The target, a carboxymuconolactone decarboxylase family protein from Pseudomonadota, or possibly one domain of it: MKRPNWFQVSAEGSKALGTLHHFATTGTNLPEELIHLVFLRVSQINGCAQCIDIHTRDLMKCGMSVEKIVLIPVWEEATYLFSDLEQAALAWAEEV

The starting design, an 86-residue helical minibinder: SDEDEELLNIQFLVSVYKVINKIYFYNDNGDDISDDEIDDILKTLVKLIKKIKKIIKDDDDDDDDIVKELKTIKKEIWEVIKKLLQ

Predicted starting complex, target first:
């Protein structure tokens, strides 16, 4: 079964998503560490292994401890490690 | 307040990245994107548009630069949805 590549079929769509990504990461003034935290949690939920690897490495570069990173999927059982803002971000990442 | 704006920005970031993550995860295999995956992307884009509409509706200042940019982005996302439905 063959379908056209999304980015080949919709150049305007690809540009719109790129603009949206840029705005969300730079236009919202959110801290870089918080952005990577959200990205990692979404990647875990979606099951994107490459995305998980990238965002985990980005969090380590921001200085987040390995102990905190490994507890992200179960943050509700380790709230002492996460600020109120981080907890809100993780809760929203898990929202359907 | 500043905390309310920050939470709205987090909600926006989450909604955006859910769409981007799904699409980029499959972009290397665009010919292999299934009908079920396309439907999932469409569903997520519709949810994103609804969240953007709510943000715009809750802000009474039409001259706000952020509101203007969100309206433009909403139109662009809607064009993507229309092309996926073709």
């Amino acid at each position: 079964m063959k379908r056209p590549n999304w980015f080949q079929v919709s150049a305007e769509g690809s540009k719109a998503l790129g603009t949206l990504h840029h705005f969300a990461t730079t236009g919202t003034n959110l801290p870089e560490e918080l952005i990577h935290l959200v990205f990692l949690r979404v990647s875990q939920i979606n099951g994107c292994a490459q995305c998980i690897d990238i965002h985990t490495r980005d969090l380590m570069k921001c200085g987040m401890s390995v102990e905190k990173i490994v507890l992200i999927p179960v943050w509700e059982e380790a709230t002492y490690l996460f600020s109120d803002l981080e907890q809100a971000a993780l809760a929203w990442a898990e929202e359907v | 307040s500043d905390e309310d704006e920050e939470l709205l920005n987090i909600q926006f970031l989450v909604s955006v990245y859910k769409v981007i993550n799904k699409i980029y995860f499959y972009n290397d295999n665009g010919d292999d994107i299934s009908d079920d995956e396309i439907d999932d992307i469409l569903k997520t884009l519709v949810k994103l548009i609804k969240k953007i509409k709510k943000i715009i509706k809750d802000d009474d200042d039409d001259d706000d630069d952020i509101v203007k940019e969100l309206k433009t982005i909403k139109k662009e996302i809607w064009e993507v949805i229309k092309k996926l439905l073709q």

The target's site is mostly helical, with hydrophobic side chains such as W6, L17, L20, F23, V38 and W92 alongside polar ones such as H21, N46 and H55. All structures and binding changes here are computed predictions, not experimental observations. Mutations are always in the binder, and each variant is built on and compared with the working design, the best so far. At first that is the starting design, which has no reliably predicted position on the target.

Binding-wise, the variant with E6→T and Q11→M, both in helix 1, is predicted to be essentially unchanged. It removes a negative charge and replaces an amide with a hydrophobic side chain, but neither version docks convincingly, so there are no contacts to compare. The starting design stays.

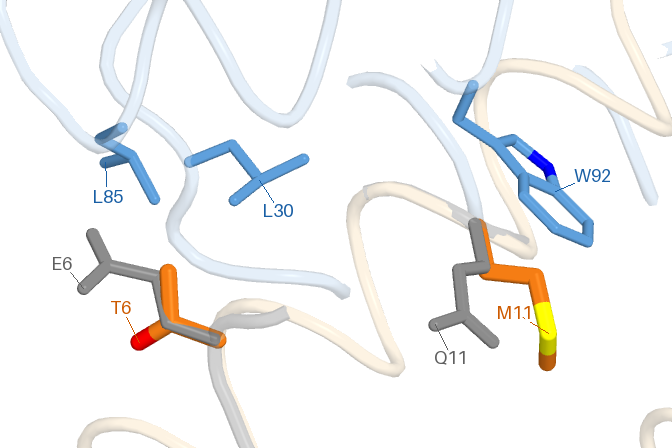
E6→T and Q11→M, with old side chains in gray, new ones in orange, and target residues L30, L85 and W92 in blue. The close-ups each come from a single predicted structure, whose polar contacts are dashed; a bond that most other predictions lack is treated as absent in the text.

K18→V and I20→W in helix 1, with K47→I in helix 2, are predicted to be unfavorable for binding. The binder's placement remains uncertain, leaving the cause unknown. Adding hydrophobic surface is evidently not enough to define an interface, and the mutations are dropped.

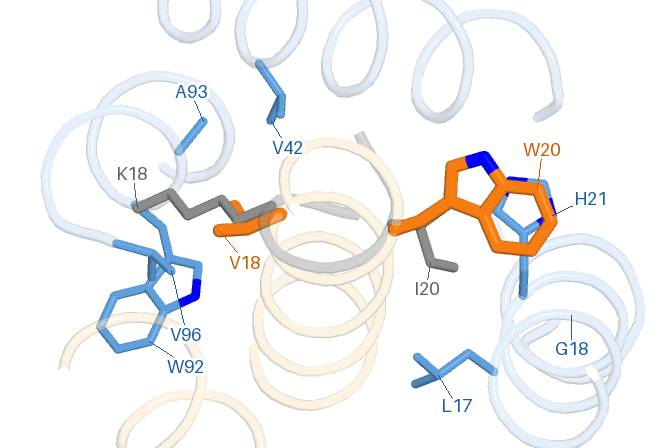
K18→V and I20→W, shown with target residues L17, H21, V42 and W92.

The computed binding outcome for L13→Y in helix 1, compared with the working design, is a loss. Tyrosine is larger and more rigid than leucine and adds a hydroxyl, but without a dependable model of either complex we cannot tell which difference matters. L13 stays.

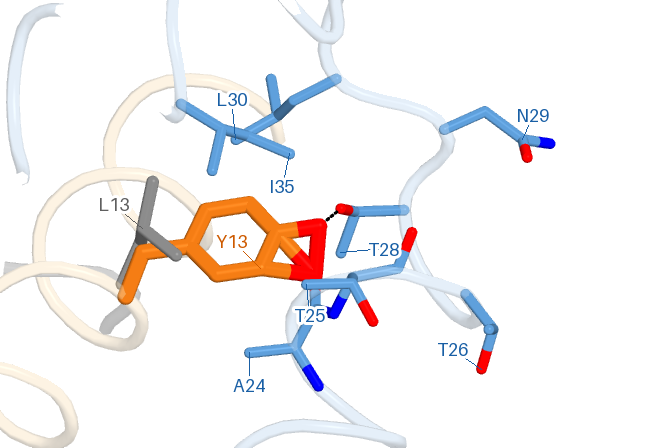
L13→Y, shown with target residues A24, T28, L30 and I35.

Together, V80→M and K83→F in helix 3 are predicted to favor binding to the target. There is now an interface to read: binder M80 lies against target W6, G13 and L17, and binder F83 against target P4 and V9. Methionine's length may let it fill the space over a glycine, while phenylalanine offers nonpolar neighbors a ring in place of a charge. Neither is tested alone, and both enter the working design.

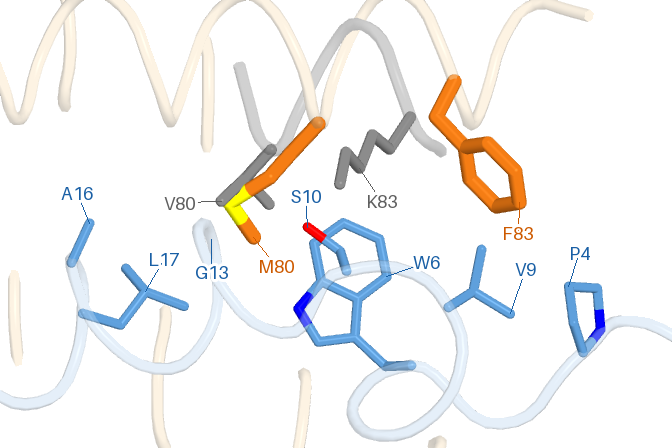
V80→M and K83→F, shown with target residues P4, W6, V9, G13 and L17.

Predicted binding is impaired in the Y17→Q variant. From helix 1, the tyrosine rests on target F39 and V42 and hydrogen-bonds to target H55. With glutamine, the binder can no longer be placed reliably, which suggests that this working design leans on the ring or its hydroxyl. The variant is set aside.

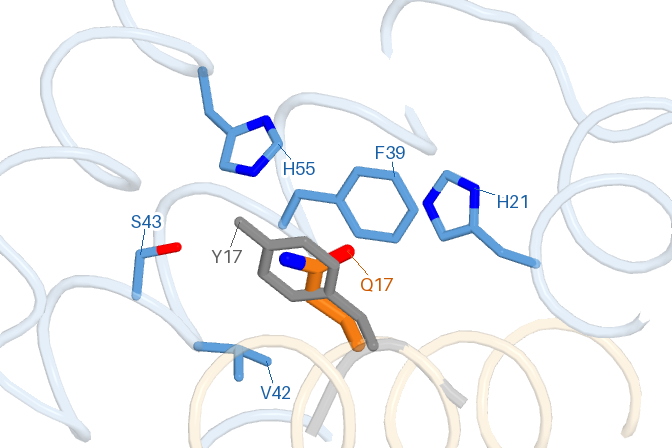
Y17→Q, shown with target residues H21, F39, V42 and H55.

I23→F in helix 1 is modelled as unfavorable for binding. The isoleucine contacts target W6, whereas the phenylalanine variant has no well-defined docking position. Aromatic rings can pair well, but only with suitable room and orientation, which may be lacking here. I23 is retained.

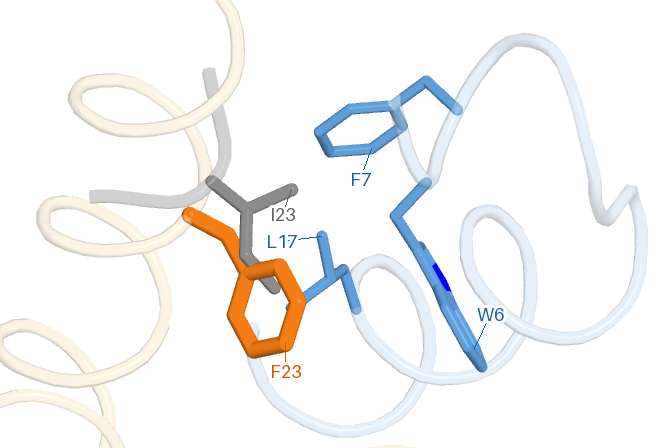
I23→F, shown with target residues W6, F7 and L17.

For F12→L and Y17→Q in helix 1 with E69→M in helix 3, the predicted outcome against the working design is a large gain. Binder F12 touches target L20 and A24, while its replacement touches L20 and F23. Binder M69 keeps the glutamate's contact with target T19 and also reaches F23, so both helices now meet that ring. Binder Q17 still lies against target F39 and V42, but its hydrogen bond goes to target H21 instead of H55.

The gain comes despite lost hydrogen bonds from binder N9 to the target T28 backbone and from binder N21 to target N46. Notice that Y17→Q loses alone yet belongs to a winning combination; perhaps packing around target F23 steadies the binder enough to make the tyrosine dispensable. All three mutations are carried forward.

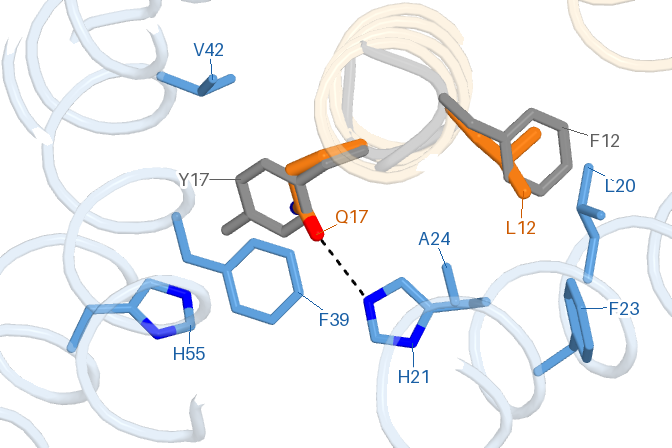
Y17→Q and F12→L, shown with target residues L20, H21, F23, F39 and H55.

N21→E in helix 1 is expected to favor binding to the target. The asparagine simply touches target N46, whereas the longer glutamate hydrogen-bonds to it and reaches target S43 and C51. A far-reaching hydrogen-bond acceptor seems to suit this polar patch. Elsewhere, binder K18 gains contact with target V42, while binder Y24 leaves target F7 and binder Y26 leaves target R3 and P4. E21 joins the working design.

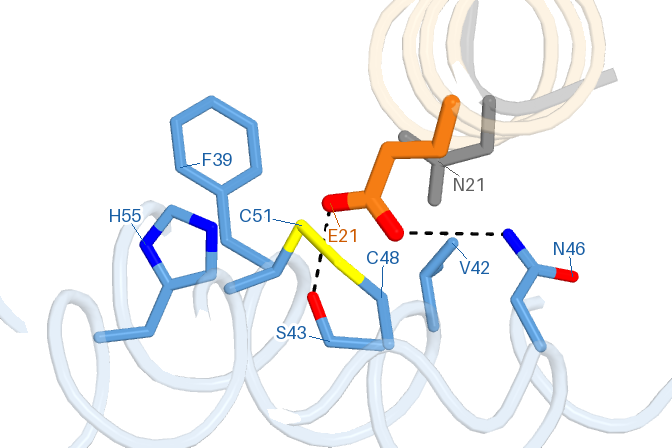
N21→E, shown with target residues S43, N46, C51 and H55.

Binding-wise, the variant with L12→N, V14→W and E76→Y is predicted to be severely impaired. Beforehand, binder L12 contacts target L20 and F23, binder V14 sits against target V38, W92 and A93, and binder E76 in helix 3 touches target A16 near the like-charged target E12. Afterward, no trustworthy placement remains. A polar amide at 12 or crowding at 14 could outweigh any relief of charge repulsion. None is kept.

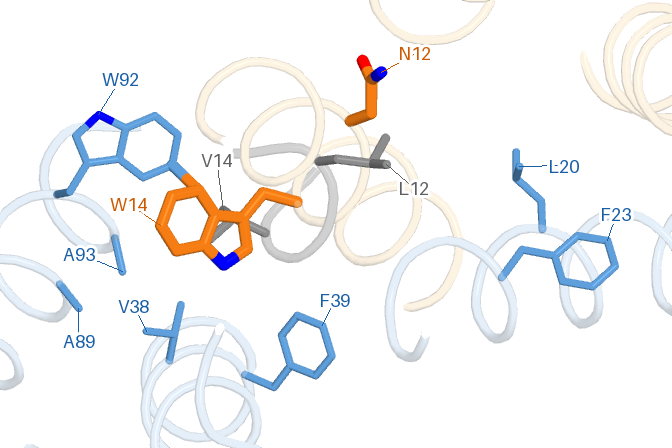
V14→W and L12→N, shown with target residues L20, F23, V38, W92 and A93.

L8→T, V14→I and V16→T, all in helix 1, are computed to be unfavorable for binding. Position 8 has no consistent target partner either way. Position 14 keeps target V38, W92 and A93, and position 16 keeps target L20 and H21, though binder K18 stops packing against target A93. Such similar contacts explain little, and the working design stands.

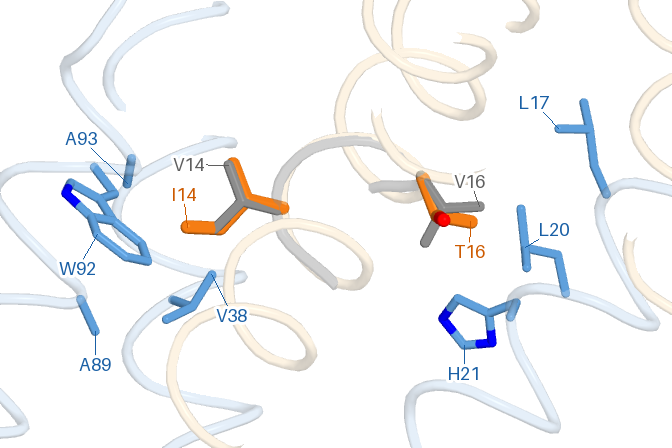
V14→I and V16→T, shown with target residues L20, H21, V38 and W92.

Relative to the working design, the predicted binding outcome for K51→I in helix 2 is a gain. The lysine only grazes target W92, and the isoleucine has no persistent target contact, so direct contacts do not account for the result. Binder L12 does gain target A24, hinting at an indirect effect on how the helices sit. I51 is carried forward.

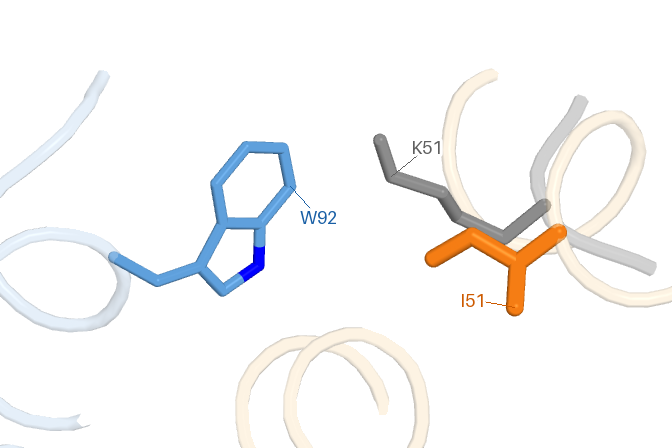
K51→I, shown with target residue W92.

On this new background, V14→I with V16→T is predicted to strongly disfavor binding to the target. Both positions keep their partners, and binder I14 adds target V96. Binder K18 moves a hydrogen bond from the target's E95 backbone to that of V96, binder K47 trades its hydrogen bond to V96 for packing, and binder I52 loses target L20. Extra bulk at 14 may nudge the helix, and threonine's hydroxyl may suit target L20 poorly. Both valines stay.

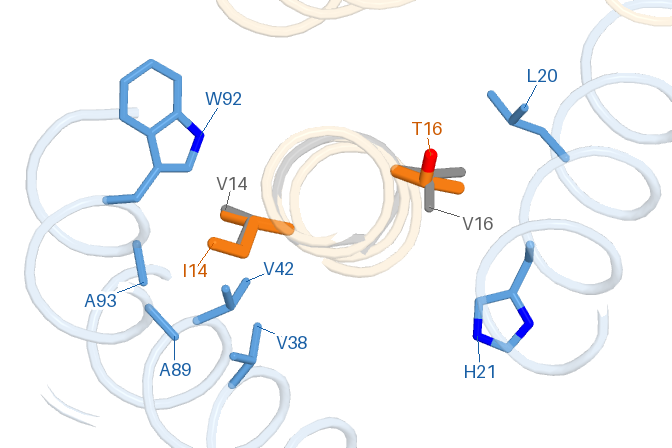
V14→I and V16→T, shown with target residues L20, H21, V38, W92 and A93.

Modelled binding is impaired in the variant with V14→I and N27→K. Position 14 keeps its target neighbors, and position 27, further along helix 1, contacts target F7 with either side chain. Binder E21 even gains a hydrogen bond to target S43. The contacts leave this loss unexplained, and the pair is dropped.

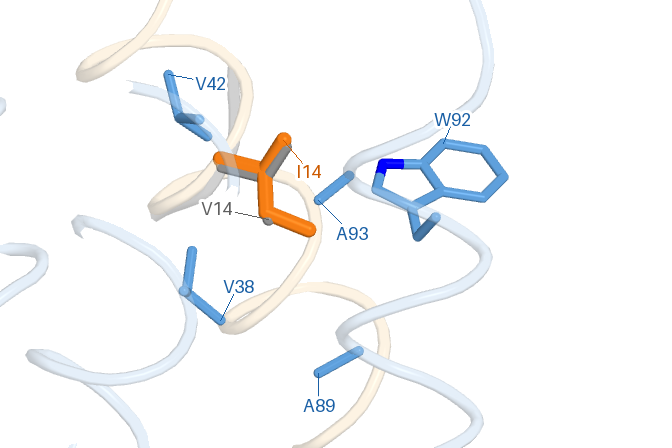
V14→I, shown with target residues V38, V42, W92 and A93.

N27→K, together with E76→V and I77→A in helix 3, is predicted to be highly unfavorable for binding. Binder K27 adds backbone hydrogen bonds to target N5 and Q8, and binder V76 removes the charge near target E12 while reaching target L20. However, alanine at 77 loses the isoleucine's contact with target L17, and the whole binder shifts, with its L12 leaving target L20 and A24. The new contacts apparently cannot repay the lost packing, and the variant is discarded.

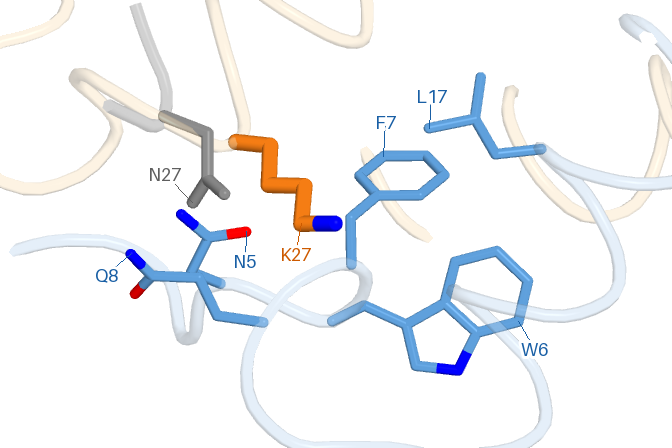
N27→K, shown with target residues N5, F7 and Q8.

The expected outcome for E21→A, K22→Q and L48→F, against the working design, is a large loss of binding. Binder E21 touches target S43 and C51 and by now hydrogen-bonds to target N46 and H55; alanine merely brushes N46. Binder Q22 loses the lysine's faint contact with that same asparagine. In helix 2, F48 keeps target L20 and adds L17, while binder I52 and M80 lose those respective partners. Missing hydrogen bonds and crowding by the ring are both plausible causes. None is adopted.

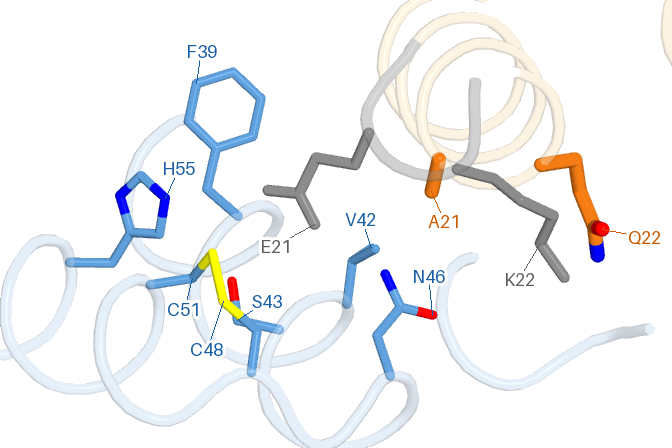
E21→A and K22→Q, shown with target residues S43, N46, C51 and H55.

V14→I alone is predicted to disfavor binding to the target. Isoleucine meets target V38, W92 and A93 just as valine does, but binder I52 loses target L20. Isolating the mutation is informative: one extra carbon carries a cost, suggesting a snug fit, and it may contribute to the earlier losses that include it. V14 stays.

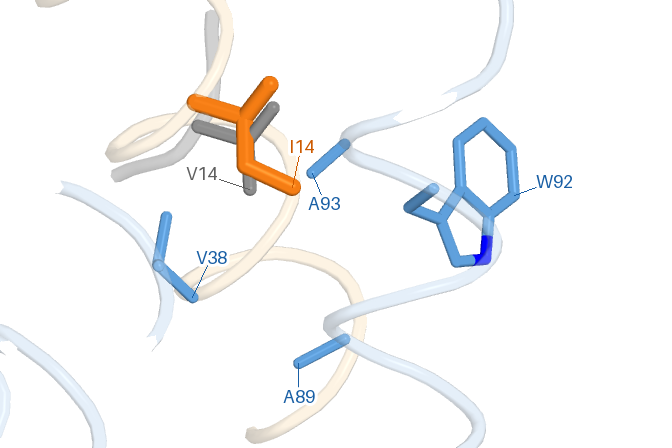
V14→I, shown with target residues V38, A89, W92 and A93.

Binding-wise, the variant pairing Q11→M with V14→I is predicted to be impaired. Position 11 stays against target W92, and binder I14 and K18 gain target V96. Meanwhile, binder L13 loses target L30, and binder K18 and K47 lose their hydrogen bonds to the target backbone at E95 and V96, respectively. This rearrangement again fits excess bulk at 14. The pair is not kept.

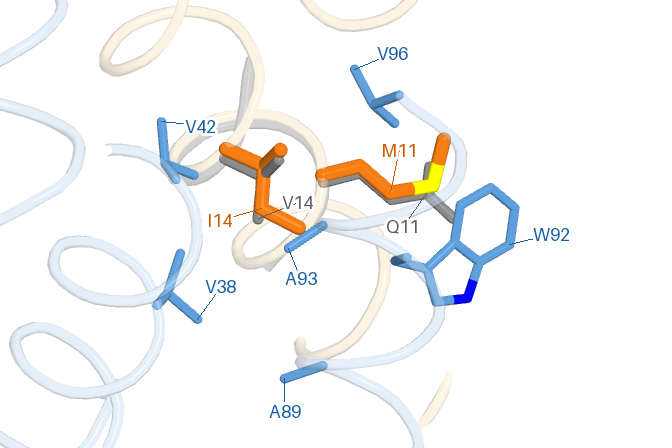
V14→I and Q11→M, shown with target residues V38, W92, A93 and V96.

Q11→M by itself is computed to be roughly neutral for binding. Glutamine and methionine are similar in length and both lie against target W92, which seems to accept either. That points to V14→I as the likelier source of the preceding loss. The working design keeps Q11.

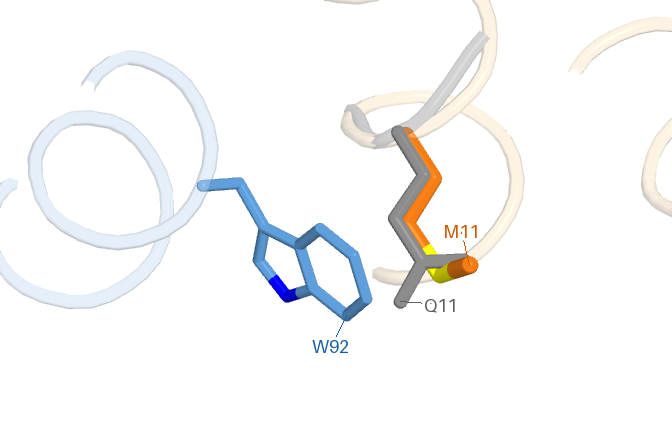
Q11→M, shown with target residue W92.

For V14→I with L70→D and L84→F in helix 3, the predicted binding outcome against the working design is a large loss. Positions 14 and 84 keep their partners, the latter target W6, but aspartate at 70 loses the leucine's contact with target F23. Binder L12, I77 and M80 also lose target L20, G13 and L17, respectively. Replacing hydrophobic packing with a charge plausibly adds to the cost of I14, though F84 may contribute. The variant is dropped.

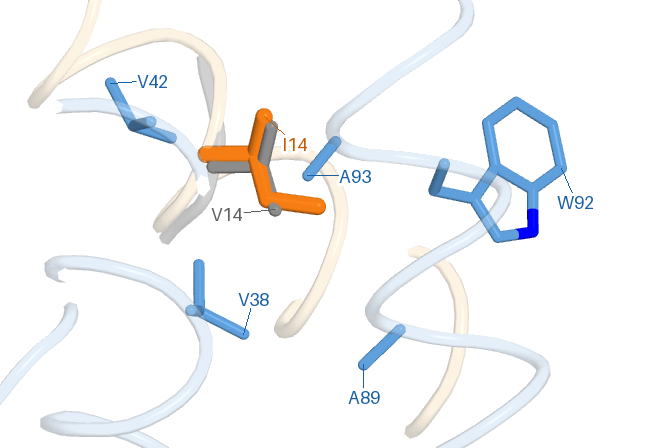
V14→I, shown with target residues V38, V42, A89, W92 and A93.

The best design overall carries F12→L, Y17→Q, N21→E, K51→I, E69→M, V80→M and K83→F. It has a confidently modelled interface and is predicted to bind far better than the start.

Its sequence: SDEDEELLNIQLLVSVQKVIEKIYFYNDNGDDISDDEIDDILKTLVKLIKIIKKIIKDDDDDDDDIVKMLKTIKKEIWEMIKFLLQ

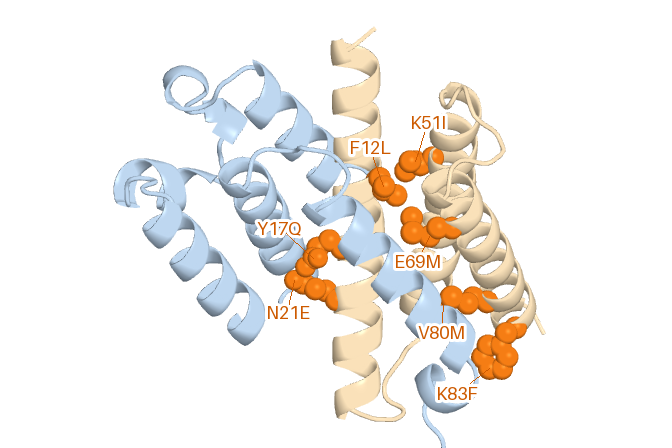
The whole final complex, with the target in pale blue, the binder in pale orange, and side chains that differ from the start as orange spheres.

For this target, the predictions favor a broad hydrophobic face built mainly from binder helices 1 and 3. Binder L12, M69 and L70 gather around target F23, while binder L48 and I52 in helix 2 help cover target L20. Binder I23, I77, M80, F83 and L84 cover the patch formed by target W6, V9, G13 and L17. These positions appear to want substantial nonpolar side chains, although much of the evidence comes from combined mutations. Single mutations show that bigger need not be better: leucine is preferred to tyrosine at 13, isoleucine to phenylalanine at 23, and valine to isoleucine at 14, against target V38, W92 and A93.

At the polar patch, the predictions favor glutamate at binder position 21, reaching target N46 and H55. Glutamine at 17 pairs with target H21, but is supported only in the company of binder L12 and M69. Binder K18 and K47 hydrogen-bond to the backbone at the target's C-terminal end. Isoleucine is preferred to lysine at 51, probably indirectly, and position 11 accepts glutamine or methionine. The changes to avoid are extra bulk at 13, 14 and 23 and, less certainly, polar residues at 12, 16 or 70 and alanine at 21 or 77.